Edits to a nanobody modelled against a dioxygenase ferredoxin

The target is the ferredoxin component of the naphthalene 1,2-dioxygenase/salicylate 5-hydroxylase systems of Pseudomonadota.

Target sequence: MSNNWIEIINIDDIPEDDVIGVNVSGQNIALYKVDGEVFATDNLCTHGHALLSDGFLEDGEIECPLHQGRFCVKSGKAMSEPLTEDIKTYATRTEGNQVFLAMS

Starting nanobody (VHH), numbered sequentially along the chain: QVQLQESGGGLVQPGGSLRLSCAASGRTSSIYSYSWFRQAPGKEREFVAVATRISGEVFYADSVQGRFTVSRDDAKNTVYLQMNSLKPEDTAVYYCAIRQLTRHRLLDIYWGQGTQVTVSS

A model of the two together, with the target as the first chain:
Amino acid sequence: MSNNWIEIINIDDIPEDDVIGVNVSGQNIALYKVDGEVFATDNLCTHGHALLSDGFLEDGEIECPLHQGRFCVKSGKAMSEPLTEDIKTYATRTEGNQVFLAMS
Amino acid sequence: QVQLQESGGGLVQPGGSLRLSCAASGRTSSIYSYSWFRQAPGKEREFVAVATRISGEVFYADSVQGRFTVSRDDAKNTVYLQMNSLKPEDTAVYYCAIRQLTRHRLLDIYWGQGTQVTVSS
């Protein structure tokens, strides 16, 4: 099944080592910029009503602002307590400085 | 909170031209960008072009580069897609979308209803 690629934002408008939230097709997605590369996960933390876009990104891991659990932004893997579930990731690509997000 | 209305679609012969319009209402200066997407029958929606509001920079999909041009009328909150040298492969429903930065670190995307473009001999 083909992915639905949606252009979101110019990569230069995402600060390095930072995160933004995006509401796309009824889904709340977090976008991260790490070493010039963009990654994406669900924005809602698996443990609560906190948004990862309000958290802290460090060394490729996003810390949830509610309970300081961390996810690897590249893989979605839960990296620390109290997390017990990985978070969903989405494919991204950058073409001509435009960041595209695969939805579906 | 914001509404988008596309117009200008229709039937045209190969090699012809159409100009699509997308008028935004109900919102204001928070628009970050305007974009065009299209969806042919049985295919996924695909990117056509994007114009950022501040810089005016336009980025085009390879399949339309050199044939399509985006322009804006900021006084009317309207973006246009001038489509020249149209091919049957350009047949699709064309959607306008905008991105708004409505809060710190929050980007919202709003879609229009679409306008049909048919290119047939």

All structures and binding outcomes below come from computation, and none is measured.

Trial 1. Y32F/D108E is applied to the starting design, the first incumbent. In CDR1, Tyr32 rests against target Ile9 and Asp13 and hydrogen-bonds to Asp13 and the Asn10 backbone; in CDR3, Asp108 hydrogen-bonds to target Asn23. Predicted affinity decreases, and the edits are dropped. The variant has no reliable placement on the target. Loss of the tyrosine hydroxyl, a hydrogen-bond donor, is a plausible cause, although the edits are not tested apart.

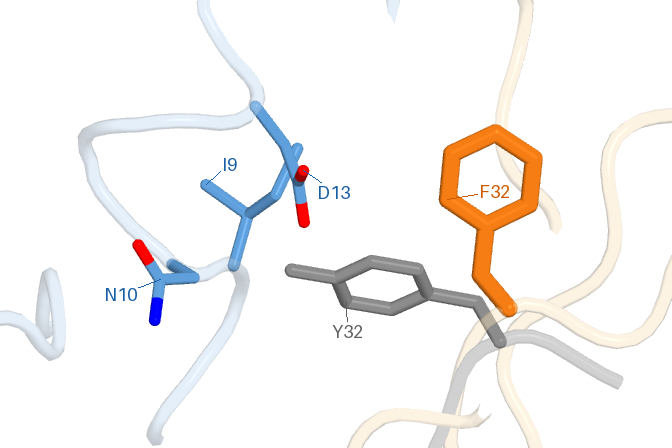
Y32F beside target Ile9, Asn10 and Asp13, with the old side chain gray, the new one orange and target residues blue. Here and below, any dashes link polar atoms that lie close in one sampled model; the text goes by what most predictions agree on, which may be fewer bonds.

Trial 2. S35Q/F59L changes CDR1 Ser35, which has no consistent target contact, and CDR2 Phe59, which lies against target Glu95, Gln98 and Phe100. The variant is much less likely to bind, by the model, and the incumbent stays. Its contacts cannot be assigned with confidence. Glutamine may be too long for position 35, or leucine may fit the phenylalanine's site poorly.

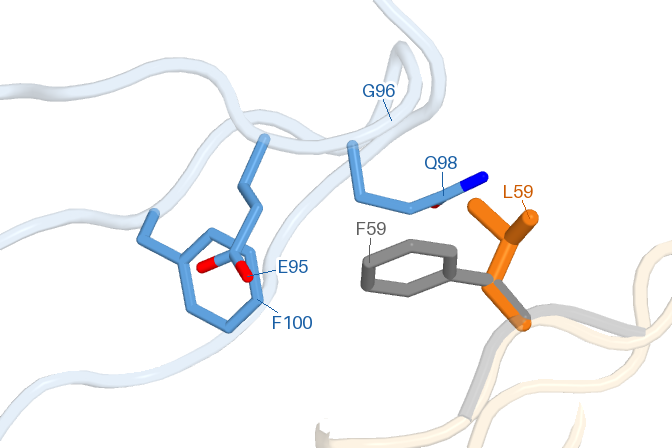
F59L overlaid on the incumbent's pose, near target Glu95, Gln98 and Phe100.

Trial 3. L106T/L107T alters adjacent CDR3 leucines. Leu106 touches target Gly21, while Leu107 contacts target Ile9 and Val22 and forms backbone hydrogen bonds with Gly21 and Asn23 of a target strand. The modelled interface deteriorates sharply, and neither edit is kept. No dependable pose emerges. Threonine, shorter and more polar than leucine, probably covers this nonpolar surface less well.

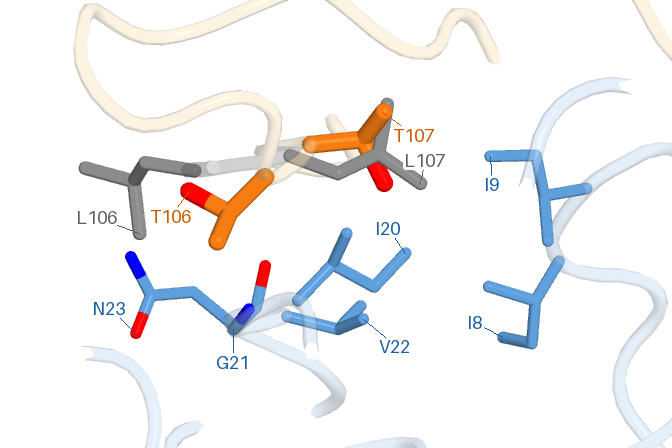
L106T/L107T overlaid on the incumbent's pose, with target Ile9, Gly21, Val22 and Asn23.

Trial 4. F59I/L106A/L107H/D108R replaces the ring against target Glu95, Gln98 and Phe100, the leucines along target Ile9 and Gly21 to Asn23, and the aspartate bonded to target Asn23. The modelled interaction gets far weaker, so the incumbent stands. The binding geometry is uncertain. Loss of aliphatic surface in CDR3 may contribute, but no single edit can be blamed.

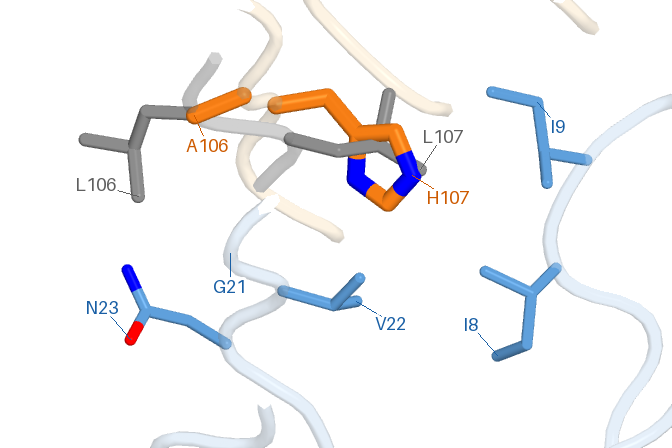
L106A/L107H overlaid on the incumbent's pose, beside target Ile9 and Gly21 to Asn23.

Trial 5. L106F exchanges a leucine whose only partner is target Gly21. Predicted affinity increases, and the variant becomes the incumbent. Phe106 reaches target Gly21, Val22, Asn23 and Asn28, while target Asn23 gains a contact with binder Ile109 and a hydrogen bond from binder Arg99 to its backbone. Glycine leaves the strand surface open, and a broad, flat ring probably covers it better than leucine does.

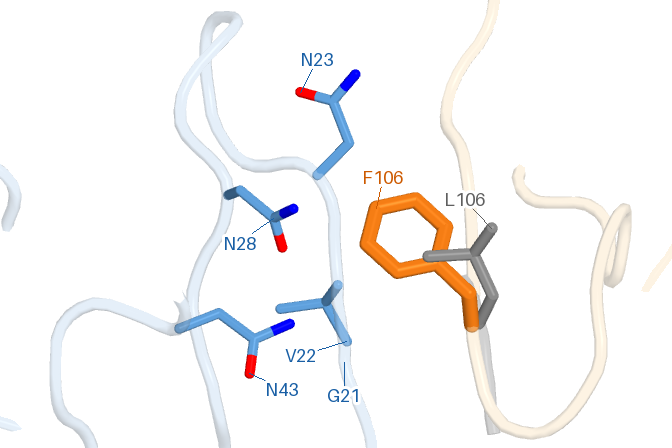
L106F with target Gly21, Val22, Asn23 and Asn28.

Trial 6. S35V/T52L/F59Q/R105Q spans all three CDRs. Ser35 and Thr52 graze target Glu7 and Gln98, respectively, and Phe59 meets target Glu95, Gln98 and Phe100. Arg105 forms a salt bridge with target Asp18 and hydrogen-bonds to the target backbone at Gly21 and Ser53. Predicted affinity is essentially unchanged, and the incumbent is retained. Leu52 contacts target Asn10, and Gln59 touches target Gln98 and bonds to the Glu95 backbone. Gln105 loses the salt bridge but bonds to the target backbone at Val19 and Gly21. Gains and losses may cancel.

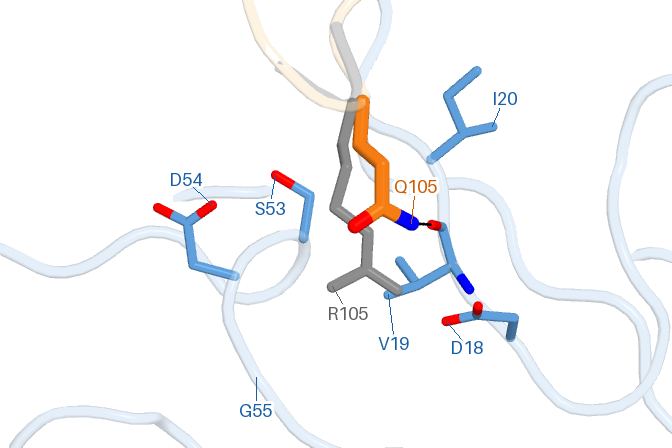
R105Q near target Asp18, Val19 and Ser53.

Trial 7. H104P/R105K changes CDR3 His104, which has no persistent target partner, and Arg105, which engages target Asp18, Gly21 and Ser53. The modelled interface improves, and both edits are carried forward. Pro104 also lacks a partner, and Lys105 keeps the salt bridge to target Asp18 and the Gly21 backbone pairing. Binder Asp108 now leans on target Asn23, while binder Glu44 leaves target Asn4. These contacts hardly explain the gain; proline may stiffen the loop in a useful shape.

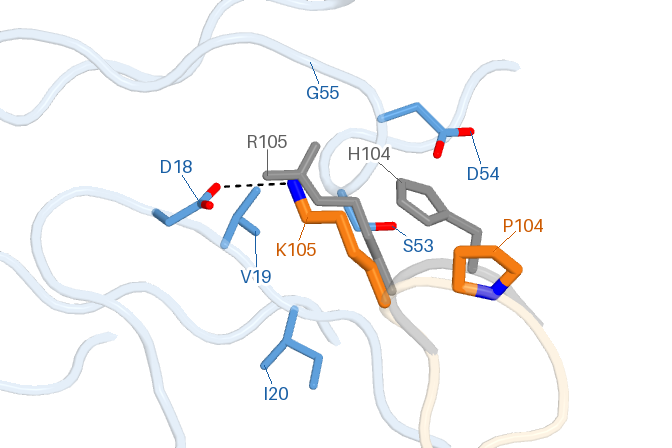
H104P/R105K near target Asp18, Ile20 and Ser53.

Trial 8. L107E replaces the leucine that sits against target Ile9, Ile20 and Val22 and pairs with the target backbone at Gly21 and Asn23. Predicted affinity decreases steeply, and the edit is discarded. The model finds no convincing arrangement of the complex. Burying a carboxylate among aliphatic side chains is costly, which suggests that this site needs a hydrophobic residue.

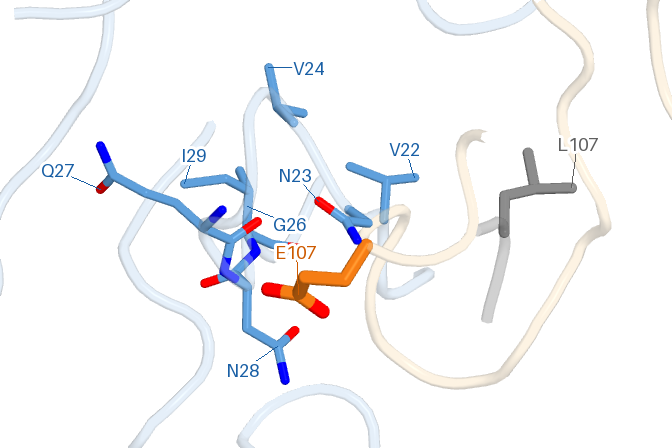
L107E overlaid on the incumbent's pose, with target Val22, Asn23, Val24 and Asn28.

Trial 9. Q100I/D108E alters CDR3 Gln100, which makes no lasting target contact, and Asp108, which touches and hydrogen-bonds to target Asn23. The variant is more likely to bind, by the model, and replaces the incumbent. Ile100 finds no regular partner, and Glu108 preserves the aspartate's interactions. Binder Arg99 trades its bond to target Asn23 for a salt bridge with target Glu7, binder Ile109 shifts from target Asn23 to Val22, and target Ile20 meets binder Lys105 instead of Leu107. The benefit may come from a resettling of the loop, through either edit.

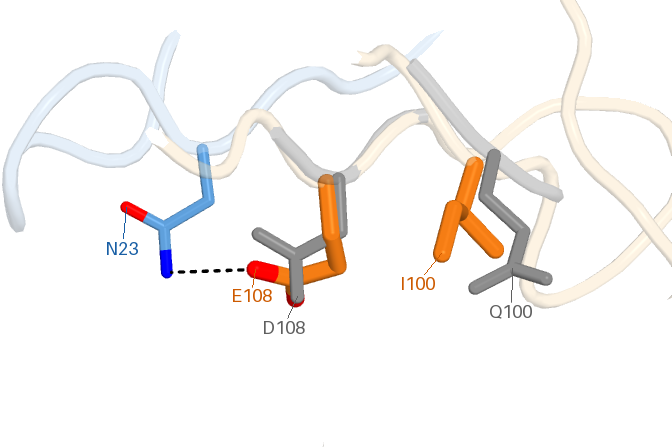
Q100I/D108E with target Asn23.

Trial 10. L101R/T102R puts positive charges at two CDR3 positions that have no stable target contact. The modelled interaction is about as strong as before, and the edits are not adopted. Arg101 only brushes target Ile20, and Arg102 remains unengaged. Binder Leu107 regains target Ile20, while binder Glu108 loses its hold on target Asn23. With no acidic partner, the added charges apparently contribute little.

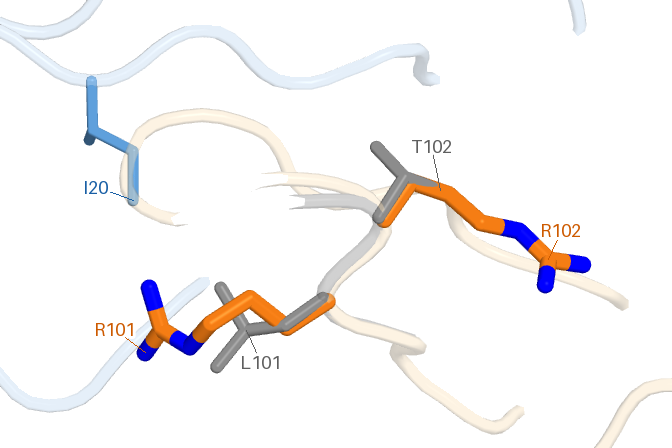
L101R/T102R with target Ile20.

Trial 11. Y32R substitutes the tyrosine that lies on target Ile9 and Asp13 and hydrogen-bonds to Asp13 and the Asn10 backbone. The modelled interface deteriorates greatly, leaving the incumbent in place. Despite its complementary charge, Arg32 makes only marginal contact with target Asp13. Binder Ile109 and Trp111 also lose target Val22 and Ile6, respectively. The site appears to favor a rigid ring bearing a hydroxyl, consistent with trial 1.

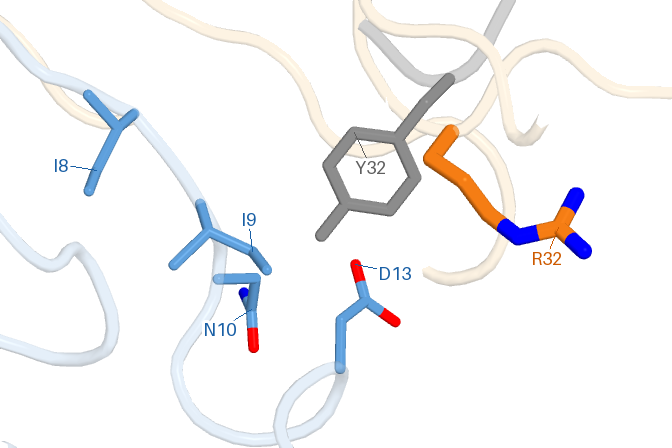
Y32R beside target Ile9, Asn10 and Asp13.

Trial 12. F106L/L107G changes Phe106, which in this incumbent contacts target Gly21, and Leu107, which covers target Ile9 and Val22 and pairs with the target strand. By the model, the variant is far less likely to bind, and it is set aside. Its position on the target is unresolved. The first edit reverses trial 5, and the second removes a hydrophobic side chain and loosens the backbone, so both probably contribute.

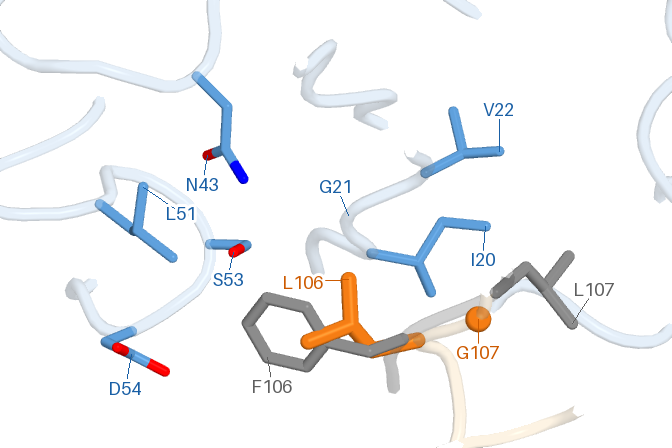
F106L/L107G overlaid on the incumbent's pose, near target Ile20, Gly21 and Val22.

Trial 13. T52Y/I54E/R99V/I109L involves CDR2 and CDR3. Thr52 and Ile54 have no consistent partners in the incumbent. Arg99 forms a salt bridge with target Glu7 and bonds to the target backbone at Glu7 and Ile8, and Ile109 touches target Val22 and Val24. The modelled interaction gets stronger, and all four edits pass into the incumbent. Tyr52 hydrogen-bonds to target Glu7 and lies against Asn10, binder Glu54 stays free, Val99 skims target Ile8, and Leu109 pairs its backbone with that of target Asn23. Framework Arg45 gains a backbone hydrogen bond with target Asn4, while binder Val50, Glu57 and Phe59 lose target Gln98, Asn10 and Glu95, respectively. The new tyrosine and longer strand pairing may outweigh the losses, but no edit is isolated.

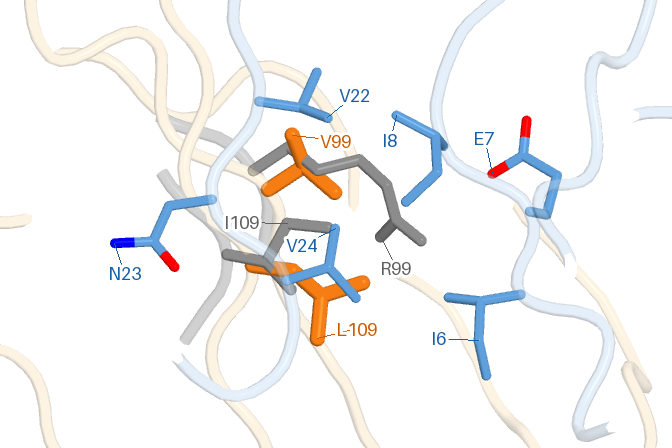
R99V/I109L with target Glu7, Ile8 and Val22 to Val24.

Trial 14. L107P replaces the leucine that contacts target Ile9 and Val22 and shares backbone hydrogen bonds with target Gly21 and Asn23. Predicted affinity decreases markedly, and the incumbent is kept. No trustworthy pose is obtained. Proline has no amide hydrogen and restricts backbone geometry, so it probably disrupts the strand pairing as well as the side-chain fit.

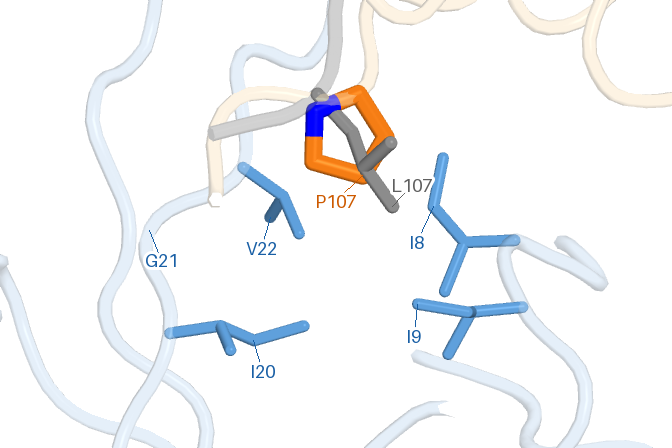
L107P beside target Ile9, Ile20, Gly21 and Val22.

Trial 15. L107V/L109G changes Leu107, seated on target Ile9 and Val22, and Leu109, whose backbone pairs with target Asn23. The modelled interaction gets much weaker, and both edits are rejected. Backbone pairing survives at each position, but Val107 touches target Val22 without reaching Ile9. Binder Glu44, Arg45 and Phe47 lose target Asn3, Asn4 and Glu7, respectively, although binder Val50 gains target Gln98 and binder Val99 gains target Ile8. Strand pairing seems insufficient without enough hydrophobic bulk alongside it.

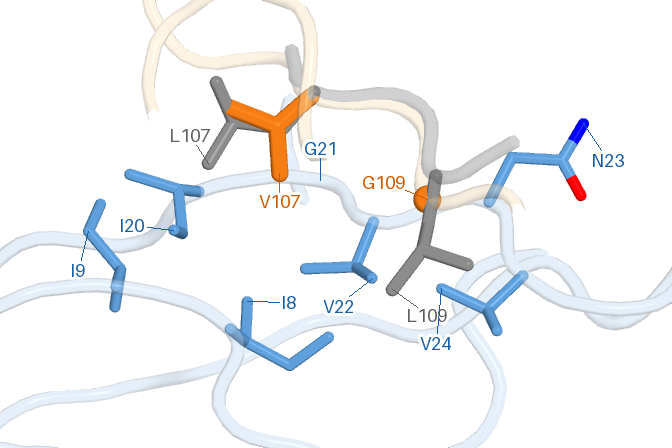
L107V/L109G with target Ile8, Ile9 and Ile20 to Val24.

Trial 16. L109N places a polar side chain of similar size on the residue paired with the backbone of target Asn23. The modelled interface deteriorates substantially, and Leu109 is retained. Asn109 keeps the pairing and touches target Val24, and only the contact of binder Glu44 with target Asn3 is lost. The contacts do not account for so large an effect; stripping water from an amide beside nonpolar target residues may be the cost.

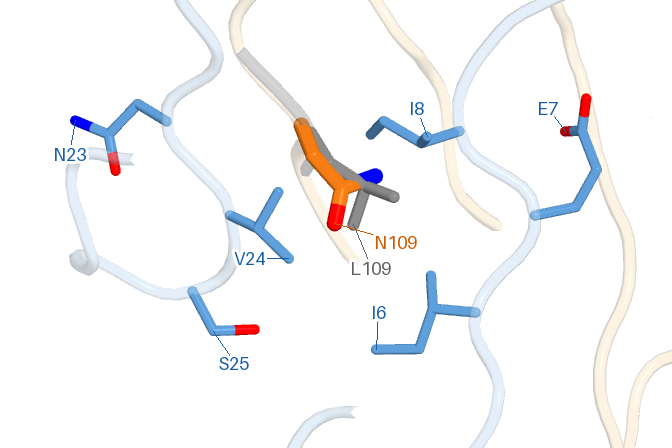
L109N near target Ile8, Asn23 and Val24.

Trial 17. K105R restores the starting residue where Lys105 forms a salt bridge with target Asp18, touches target Ile20 and pairs with the backbone of target Gly21. Predicted affinity stays about level, so the incumbent keeps lysine. Arg105 preserves the salt bridge and pairing and bonds to the backbone of target Val19, while binder Leu109 gains target Ile8. Either cation appears to serve, which points tentatively to Pro104 as the source of the gain in trial 7.

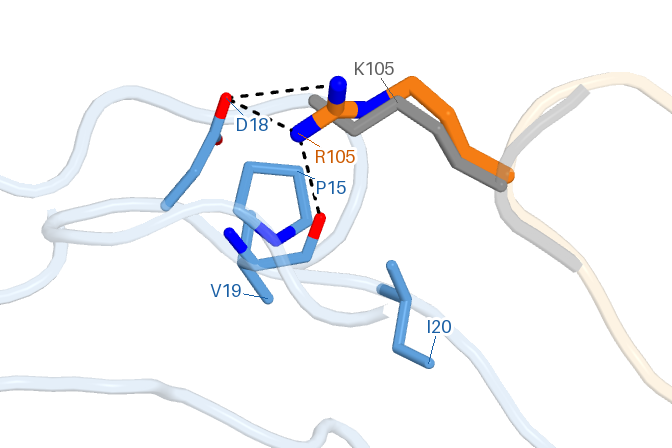
K105R with target Asp18, Val19 and Ile20.

The best design overall is that of trial 13, carrying T52Y/I54E/R99V/Q100I/H104P/R105K/L106F/D108E/I109L. Its interface is modelled with confidence, and its predicted affinity is far higher than that of the starting nanobody.

Final sequence: QVQLQESGGGLVQPGGSLRLSCAASGRTSSIYSYSWFRQAPGKEREFVAVAYRESGEVFYADSVQGRFTVSRDDAKNTVYLQMNSLKPEDTAVYYCAIVILTRPKFLELYWGQGTQVTVSS

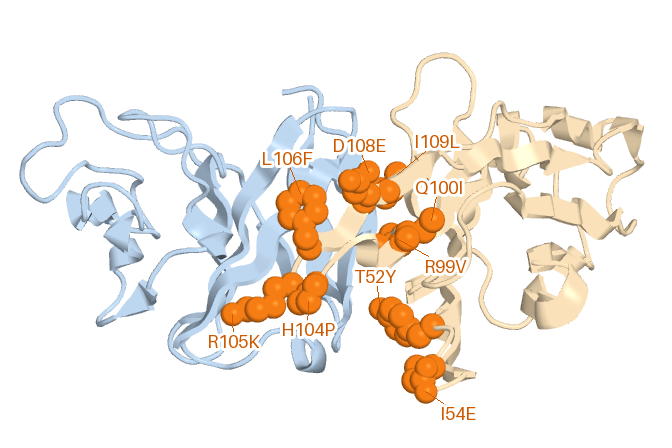
The whole final complex, with the target pale blue, the binder pale orange and side chains that differ from the start as orange spheres.

The predictions favor a binder whose CDR3 runs along the target strand at Gly21 to Asn23, pairing through the backbones of binder residues 105, 107 and 109. Position 107 is best served by leucine, which reaches target Ile9 and Val22; every variant that replaces it fares far worse. The model also prefers an aromatic ring at 106 over target Gly21, a large aliphatic residue at 109, and tyrosine at 32 against target Ile9, Asn10 and Asp13. Lysine or arginine suits position 105 opposite target Asp18, although glutamine is tolerated in one combination.

Binder Tyr52, Pro104 and Glu108 are favored only as members of grouped edits. In the final model, further support comes from binder Arg103 in a salt bridge with target Asp54, binder Phe59 on target Gln98, and the framework aromatics, with Phe37 and Trp111 on target Ile6 and Phe47 on target Glu7 and Phe100. The predictions disfavor charged, polar, smaller or proline residues at 107, asparagine and possibly glycine at 109, and arginine at 32, and they show no benefit from added positive charge at 101 and 102.